# Tuning a minibinder against a Bacteroidales OmpH protein

The surface covered by this binder was a long, mostly helical stretch of an OmpH family outer membrane protein from Bacteroidales, where hydrophobic patches lay among charged side chains. The binder had 65 residues and three helices. All structures and binding effects here were predicted, not measured, and may be mistaken.

Target sequence: MKRIFLLLLVVLASSAIMRGQSFGYVNSETILNALPQYKTAQQQIERLKSQFDAEIEKGLKEVEQMFNTYQSQKASLSQNERDQREKEIIMRERAVKDLQKKYFGQDGEMSARSKELLEPIMSKFNAAVEKIANSEGIIIIFDIATSPGIIYNNSAYDLSQKVIKLLNQ

Starting binder: MSRSQRRFRRRLRRRLELNDELDKFSRRFILSAFGGGSEEFREFRREYDDAFDSFSDDELRDILR

Computed backbone of the complex, before any changes:
């Protein structure tokens, strides 16, 4: 009875040991910051953002100038003239709002261009992670930059530098 | 400065502040791309869209009166 139970425990423990090293992790932020192509994509995204920001700010400043001019003249205008000036101000501000939505809205130009620039980098990143997982027999690799539920990780299972080395070859 | 001017400047400041959120939005692109749309990114998008939609023509018309 005792000897059979001890043998079963050894077999169960041996099975658990043979299944070790099923996982690893990376920090995608560390990896991406080490890639020249990611820096280039970030610079292109930032330039486009700056360009769109400048257009929005210019539009809003033009509306402010129309508002200030109207406020200074309002008392000397007829009701019909006030209505026309107010309509123009509202229409011009709405045009700036529509432009802002075109650039920064959910399916706007910033989202589309950022996806276009980042997708090739994502593809290379995923391929490098998969290659390392296959070569090292790892079943699951976690990204700690996007996994807030990970409270502890052992640095011995950090694959970030291997991924960087592979991508920078 | 008149009451109308104070209200309009507050509206303008708020619209410019939404533009400044673009730095946060840009940094969140990578998190979204790797996580398949992280909850943090979706929450930012909802907050931005709600704030942006709050700028009504009716409010501006009232300011202009």
């Amino acid at each position: 009875m005792k000897r059979i139970f001890l043998l079963l425990l050894v077999v169960l423990a041996s099975s658990a040991i043979m299944r070790g090293q099923s996982f690893g992790y990376v920090n995608s932020e560390t990896i991406l910051n080490a890639l020249p192509q990611y820096k280039t994509a970030q610079q292109q995204i930032e330039r486009l953002k700056s360009q769109f920001d400048a257009e929005i700010e210019k539009g809003l400043k033009e509306v402010e100038q129309m508002f200030n001019t109207y406020q200074s003249q309002k008392a000397s205008l007829s009701q019909n003239e006030r209505d026309q000036r107010e309509k123009e101000i509202i229409m011009r501000e709405r045009a700036v709002k529509d432009l802002q939505k075109k650039y920064f809205g959910q399916d706007g130009e910033m989202s589309a261009r950022s996806k276009e620039l980042l997708e090739p980098i994502m593809s290379k990143f995923n391929a490098a992670v998969e290659k390392i997982a296959n070569s090292e027999g790892i079943i699951i690799i976690f990204d700690i930059a996007t996994s807030p539920g990970i409270i502890y990780n052992n640095s011995a299972y950090d694959l970030s530098q291997k991924v960087i080395k592979l991508l920078n070859q | 400065m008149s009451r109308s001017q104070r209200r309009f400047r507050r509206r303008l400041r708020r619209r410019l502040e939404l533009n400044d959120e673009l730095d946060k939005f840009s940094r969140r692109f990578i998190l979204s791309a790797f996580g398949g749309g992280s909850e943090e990114f979706r929450e930012f998008r909802r907050e931005y869209d709600d704030a942006f939609d709050s700028f009504s023509d009716d409010e501006l018309r009232d300011i202009l009166r």

The binder's first helix ran from target F67, past L60 and Q100, to L118. Its second helix lay against target K97 and K101, and its third covered target I89 and I90. At each step, a script made several changes to the baseline, the best design so far, so no outcome could be pinned on a single change.

## Step 1: L16Q, L18M, Y48W, D53E

This set was predicted to be strongly deleterious. In the first helix, binder L16 had packed against target E57 and L60, whereas glutamine only hydrogen-bonded to E57. Binder W48 gained packing on target F104, while M18 and E53 made no steady contact. Lost hydrophobic cover over target L60 may have outweighed the gain.

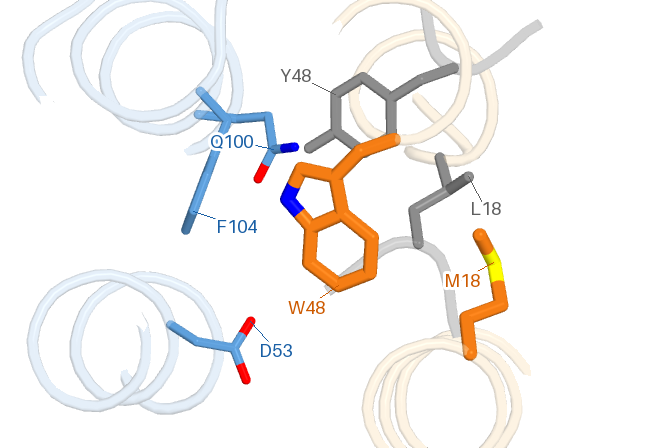
Y48W and L18M near target D53, Q100 and F104, with old side chains gray, new ones orange and target residues blue. Here and below, any dashes link polar atoms that lie close in one sampled model; some don't hold up in repeat predictions, and the text doesn't count them.

## Step 2: S4A, F8W, L22I, R65Q

These changes gave a poorer predicted binder. Tryptophan kept binder F8's packing on target V63, E64 and F67 and also reached E93, but branched I22 nearly lost the leucine's contact with target F104. Binder A4 remained peripheral, and Q65 kept the backbone hydrogen bond to target K74.

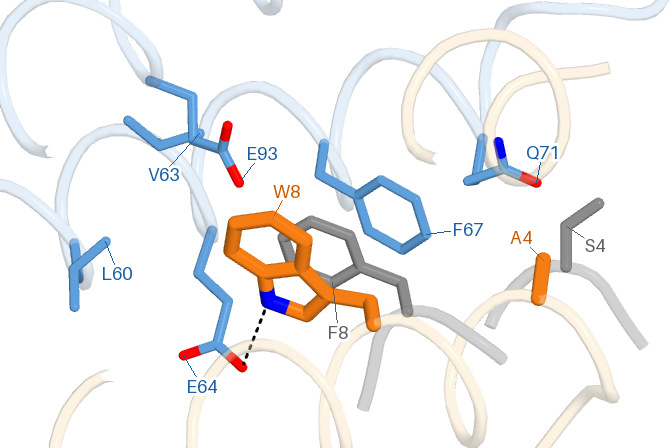
F8W and S4A with target V63, E64, F67, Q71 and E93.

## Step 3: R15M, L22M, F29E, F55L

Together, these were predicted to stabilize the complex, and all four entered the baseline. Binder M15 gave up arginine's salt bridge to target E93 but packed against L60, E93, K97 and Q100. A flexible, uncharged chain plausibly suited this mix of leucine and long polar side chains.

Binder M22 touched target Q106 instead of F104, E29 made no steady contact, and L55 kept the loop's backbone hydrogen bond to target K97.

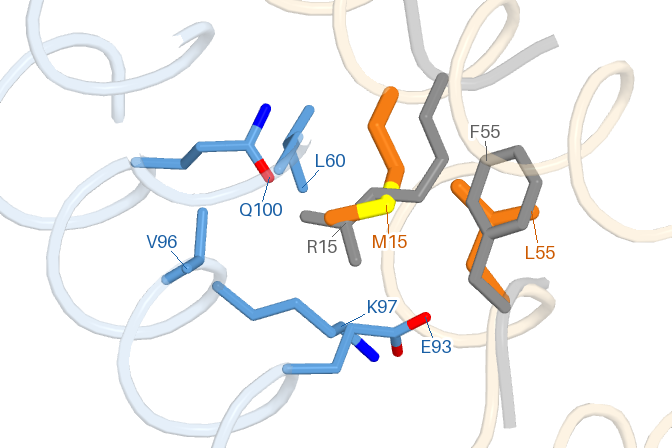
R15M and F55L with target L60, E93, V96, K97 and Q100.

## Step 4: M15F, I30V, R45Q, Y48F

The model predicted this combination to be damaging. Binder F15 retained methionine's partners, Q45 still lay against target Q106, and F48 had no steady contact. The shorter V30 no longer reached target L118, a possible cost at the end of the first helix.

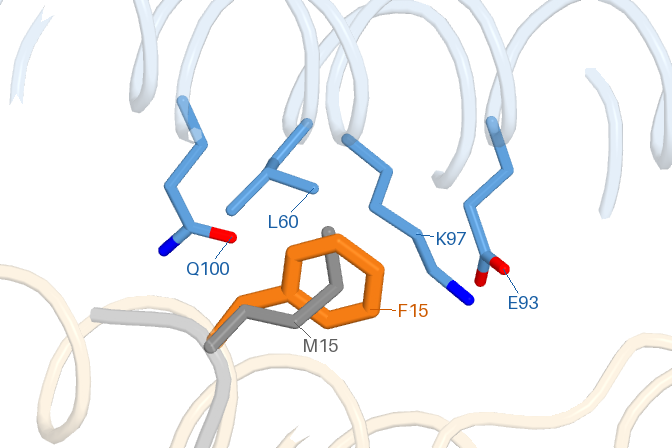
M15F with target L60, E93, K97 and Q100.

## Step 5: N19Y, S26Y, R61I, L64K

This variant was a much poorer predicted binder, and its placement was too uncertain to read contacts from. Binder N19 had hydrogen-bonded to target Q100, S26 had grazed S111, and R61 had rested on I90. Binder L64 had filled the patch around target F67, I89 and I90, probably an unwelcoming place for lysine's charge.

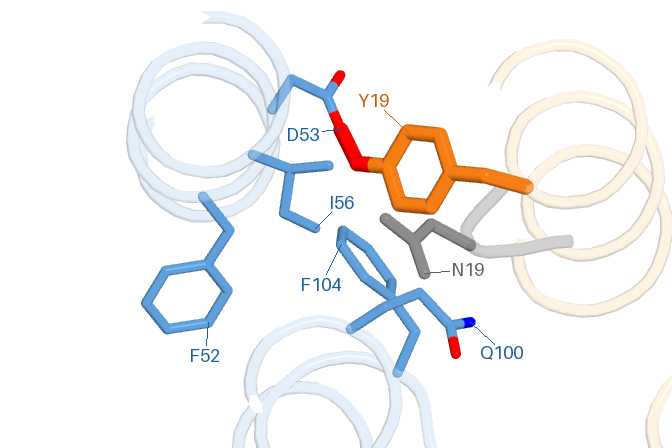
N19Y with target D53, I56, Q100 and F104.

## Step 6: F8W, R27E, L60T, L64Q

These were predicted to destabilize the complex severely, and the binder shifted. Binder E27 lost arginine's salt bridge to target E46, while W8 hydrogen-bonded to target E93. In the third helix, T60 traded packing for a hydrogen bond to target R94, and Q64 touched only target I90. Polar replacements seemed ill suited to the patch those leucines had covered.

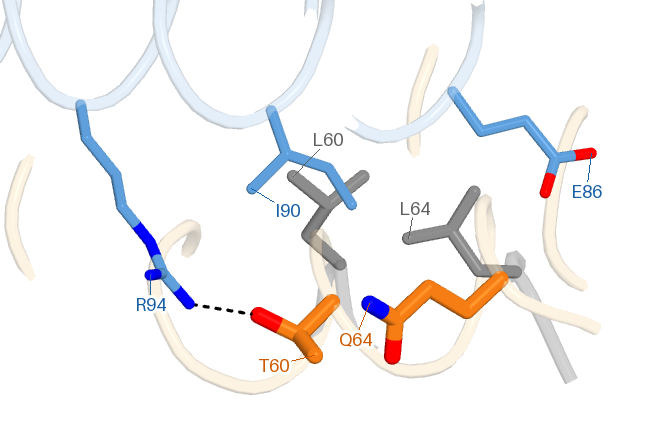
L64Q and L60T with target E86, I90 and R94, the old binder overlaid on the new pose.

## Step 7: R11W, L12I, A33V, F52Y

The predicted effect was highly deleterious, with another shift in pose. Binder W11 packed on target L60 and K97 but could not form arginine's salt bridge to E93. Binder I12 lost target L60, and Y52 kept target Q100 but lost K97 and K101. New packing between binder V33 and target L118 apparently did not compensate.

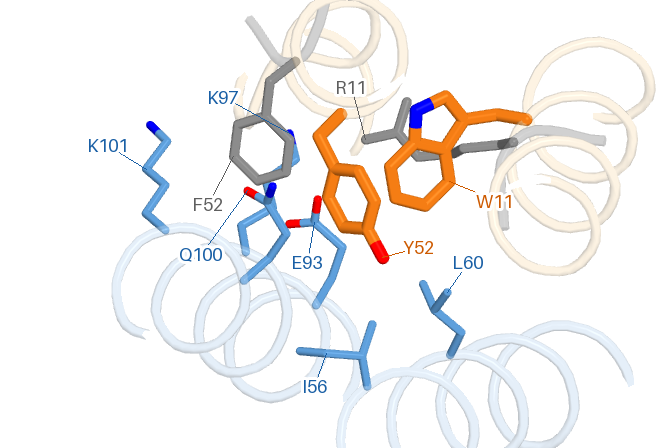
F52Y and R11W with target L60, E93, K97, Q100 and K101.

## Step 8: R9Y, D23W, A33L, D57E

This group was predicted to be deleterious. Binder W23 spread over target I45, K49, F104 and M110, L33 reached target K115, and E57 preserved the salt bridge to target R94. Binder Y9, however, exchanged a salt bridge with target E64 for hydrogen bonds, and binder L12 slipped off target L60. More packing locally did not ensure a better overall fit.

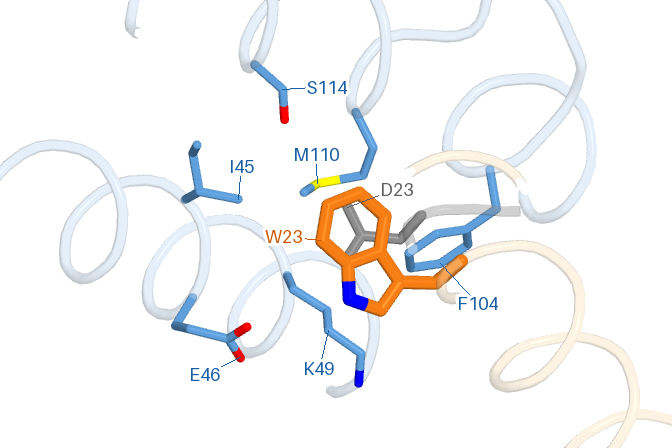
D23W with target I45, K49, F104 and M110.

## Step 9: I30E, Y48L, D57Y, L64Y

A far poorer predicted binder resulted. The pose moved, and none of the new side chains held a steady contact. Gone were binder I30's packing on target L118, binder D57's salt bridge to target R94, and binder L64's cover of the I89 patch. Disturbing both ends of the interface probably dislodged it.

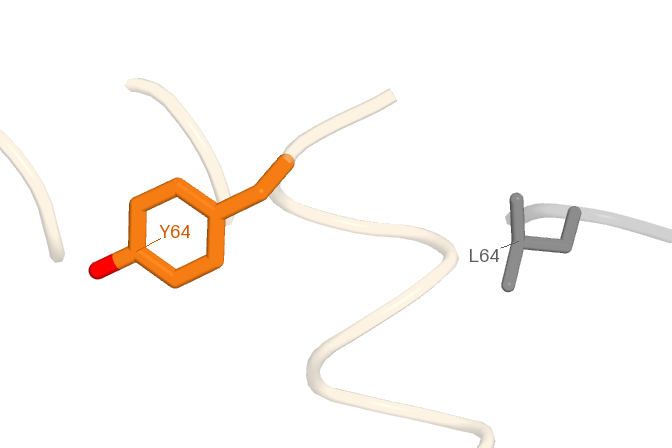
L64Y, with the old binder overlaid on the new pose and no target residue close enough to draw.

## Step 10: S4A, N19S, I30V, Y48F

These changes were predicted to destabilize the complex, though the contacts offered little explanation. Binder S19 kept the hydrogen bond to target Q100 but lost asparagine's packing against it. This time binder V30 retained all of isoleucine's partners, while A4 and F48 contributed little contact.

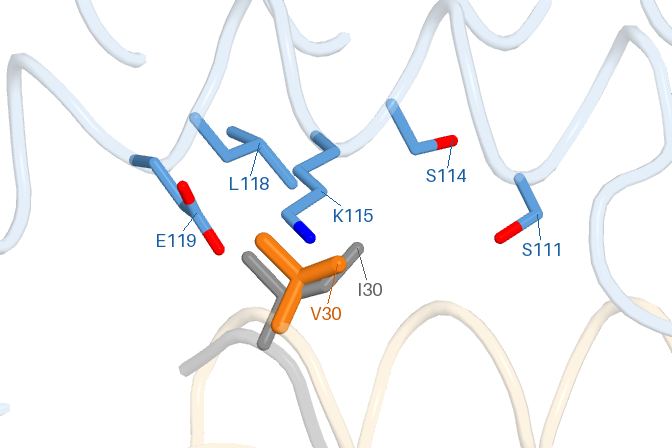
I30V with target S114, K115 and L118.

## Step 11: R11H, I30T, D57W, R61T

The combination was predicted to be very damaging. Binder H11 reduced the salt bridge with target E93 to a hydrogen bond, and W57 replaced the one with target R94 by packing. Binder T30 lost target S114, and T61 scarcely reached target I90. Giving up complementary charges around the target's E93 and R94 may have been costly.

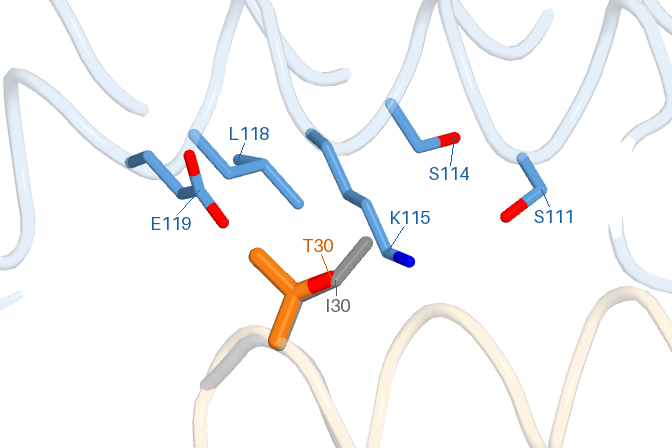
I30T with target S114, K115 and L118.

## Step 12: L12F, S26V, I30M, S56M

This set made a markedly poorer predicted binder. Binder F12 added target K61 to leucine's contacts, but M30 only brushed target S114 and L118, where isoleucine had packed. Binder V26 and M56 found no steady partners. The end of the first helix may have been less well seated.

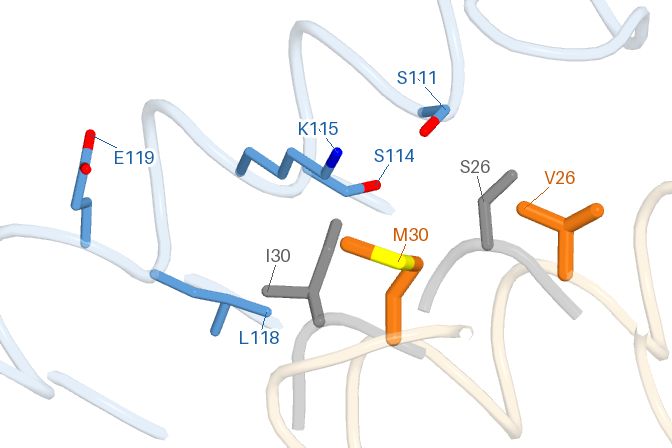
I30M and S26V with target S111, S114, K115 and L118.

## Step 13: S26R, R45F, L55I, L64F

The prediction for these was deleterious. Binder F64 matched leucine's contacts, but nearby binder L60 lost target E93 and R65 lost its hydrogen bond to target K74, hinting that the ring displaced its neighbors. Binder R26 reached target M110, F45 added target G105, and I55 kept its backbone bond.

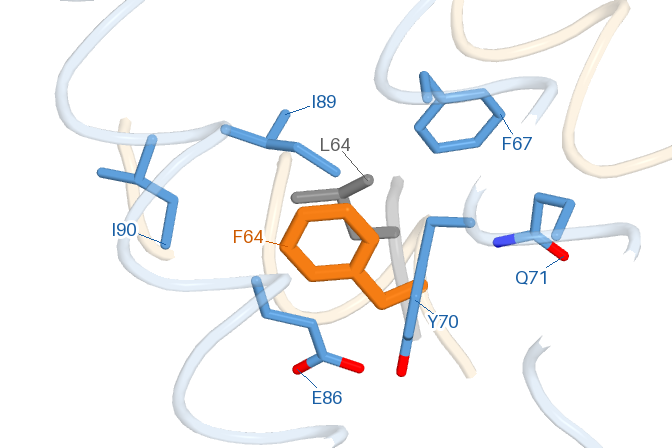
L64F with target F67, Y70, E86, I89 and I90.

## Step 14: F8Y, R11Q, D23R, I30M

These changes were predicted to be tolerated, with no clear gain, so the baseline stayed. The binder settled differently: Q11 lost the salt bridge to target E93, but Y8 hydrogen-bonded to that residue. Binder R23 paired with target E57, and M30 moved to target K49 and F104. The new contacts presumably offset the lost ones.

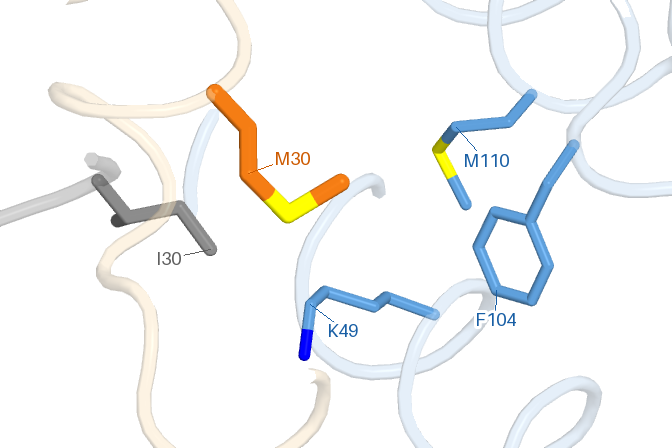
I30M with target K49, F104 and M110, the old binder overlaid on the new pose.

## Step 15: F8K, L31Y, A33Y, R45H

This variant was predicted to destabilize the complex greatly. The pose shifted, leaving binder K8, Y31 and H45 without steady contacts and Y33 just grazing target S111. Binder F8 had covered target V63 and F67, and L31 had covered target Y38, L118 and M122, so a likely cause was lost hydrophobic packing at both ends of the first helix.

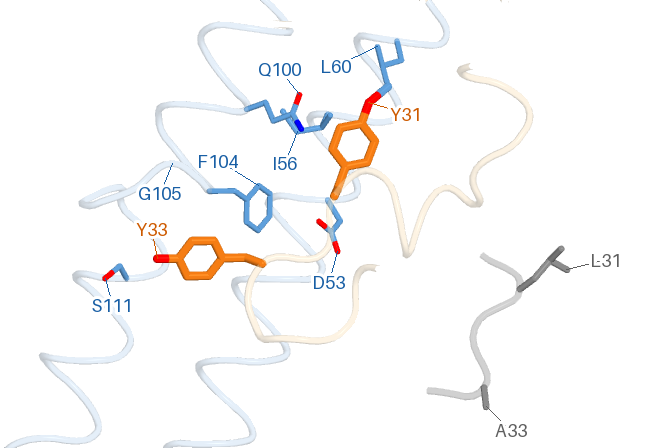
L31Y and A33Y with target F104, G105 and S111, the old binder overlaid on the new pose.

## Step 16: D23S, R45Q, Y48F, F52L

These four were predicted to be beneficial and became part of the baseline. Binder S23 removed a negative charge near target E46 and hydrogen-bonded to target D53. In the second helix, Q45 hydrogen-bonded to target S111 and the G105 backbone, F48 packed on target Q100, F104 and G105, and the smaller L52 kept target Q100 and K101 while releasing K97.

R45Q and Y48F had made none of these new contacts in step 4. Their value therefore seemed to depend on context, perhaps on leucine letting the helix settle closer.

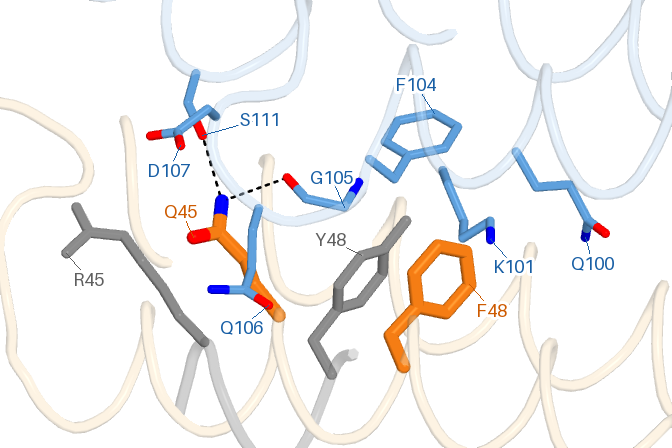
R45Q and Y48F with target Q100, F104, G105, Q106 and S111.

## Step 17: F8L, S23T, F34I, L55I

This set was predicted to be strongly damaging. Binder L8 lost target V63, and I34 lost target S28 and F125 while gaining L118, suggesting that the phenylalanine rings had offered useful reach. Binder T23 lost target F104 and the hydrogen bond to D53, while I55 kept its backbone bond.

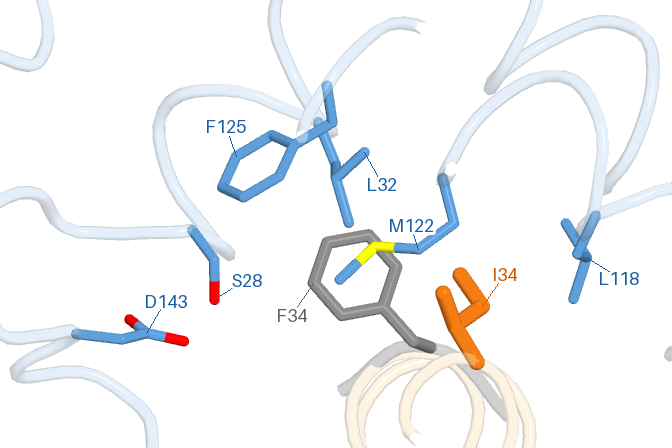
F34I with target S28, L118, M122 and F125.

## The resulting design

The best design came from step 16 and carried R15M, L22M, F29E, F55L, D23S, R45Q, Y48F and F52L. It was a far better predicted binder than the start, with a confidently modelled interface.

Final binder: MSRSQRRFRRRLRRMLELNDEMSKFSRREILSAFGGGSEEFREFQREFDDALDSLSDDELRDILR

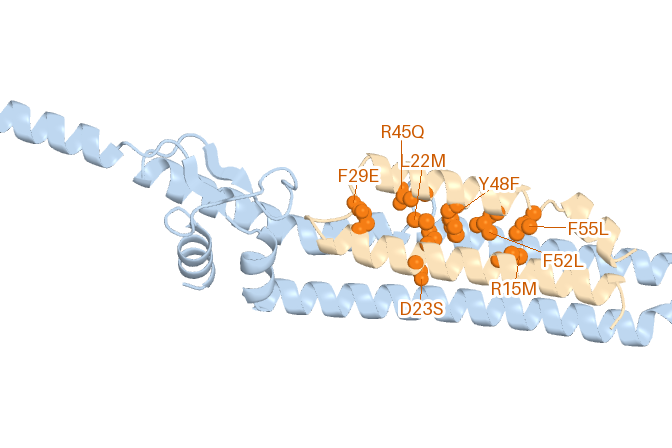
The final complex, with the target pale blue, the binder pale orange and the changed side chains as orange spheres.

## What this target wanted

The predictions favored hydrophobic anchors at both ends of the interface. At one end, binder F8 covered target V63 and F67, and binder L60 and L64 covered the patch around target I90. At the other, binder I30 lay on target M110 and S114, and binder F34 on target M122 and F125.

In between, they favored flexible M15 against target L60 and K97, small polar N19 and S23 beside target D53, and Q45, F48 and L52 together along the target's Q100 to S111 stretch. Binder R11, R27 and D57 supplied charges complementary to target E93, E46 and R94.

The predictions argued against charged or polar replacements for the anchors, unless new contacts made up the loss, and against adding bulk simply to touch more surface. Because changes came in groups, these preferences were best read as combinations that fitted together.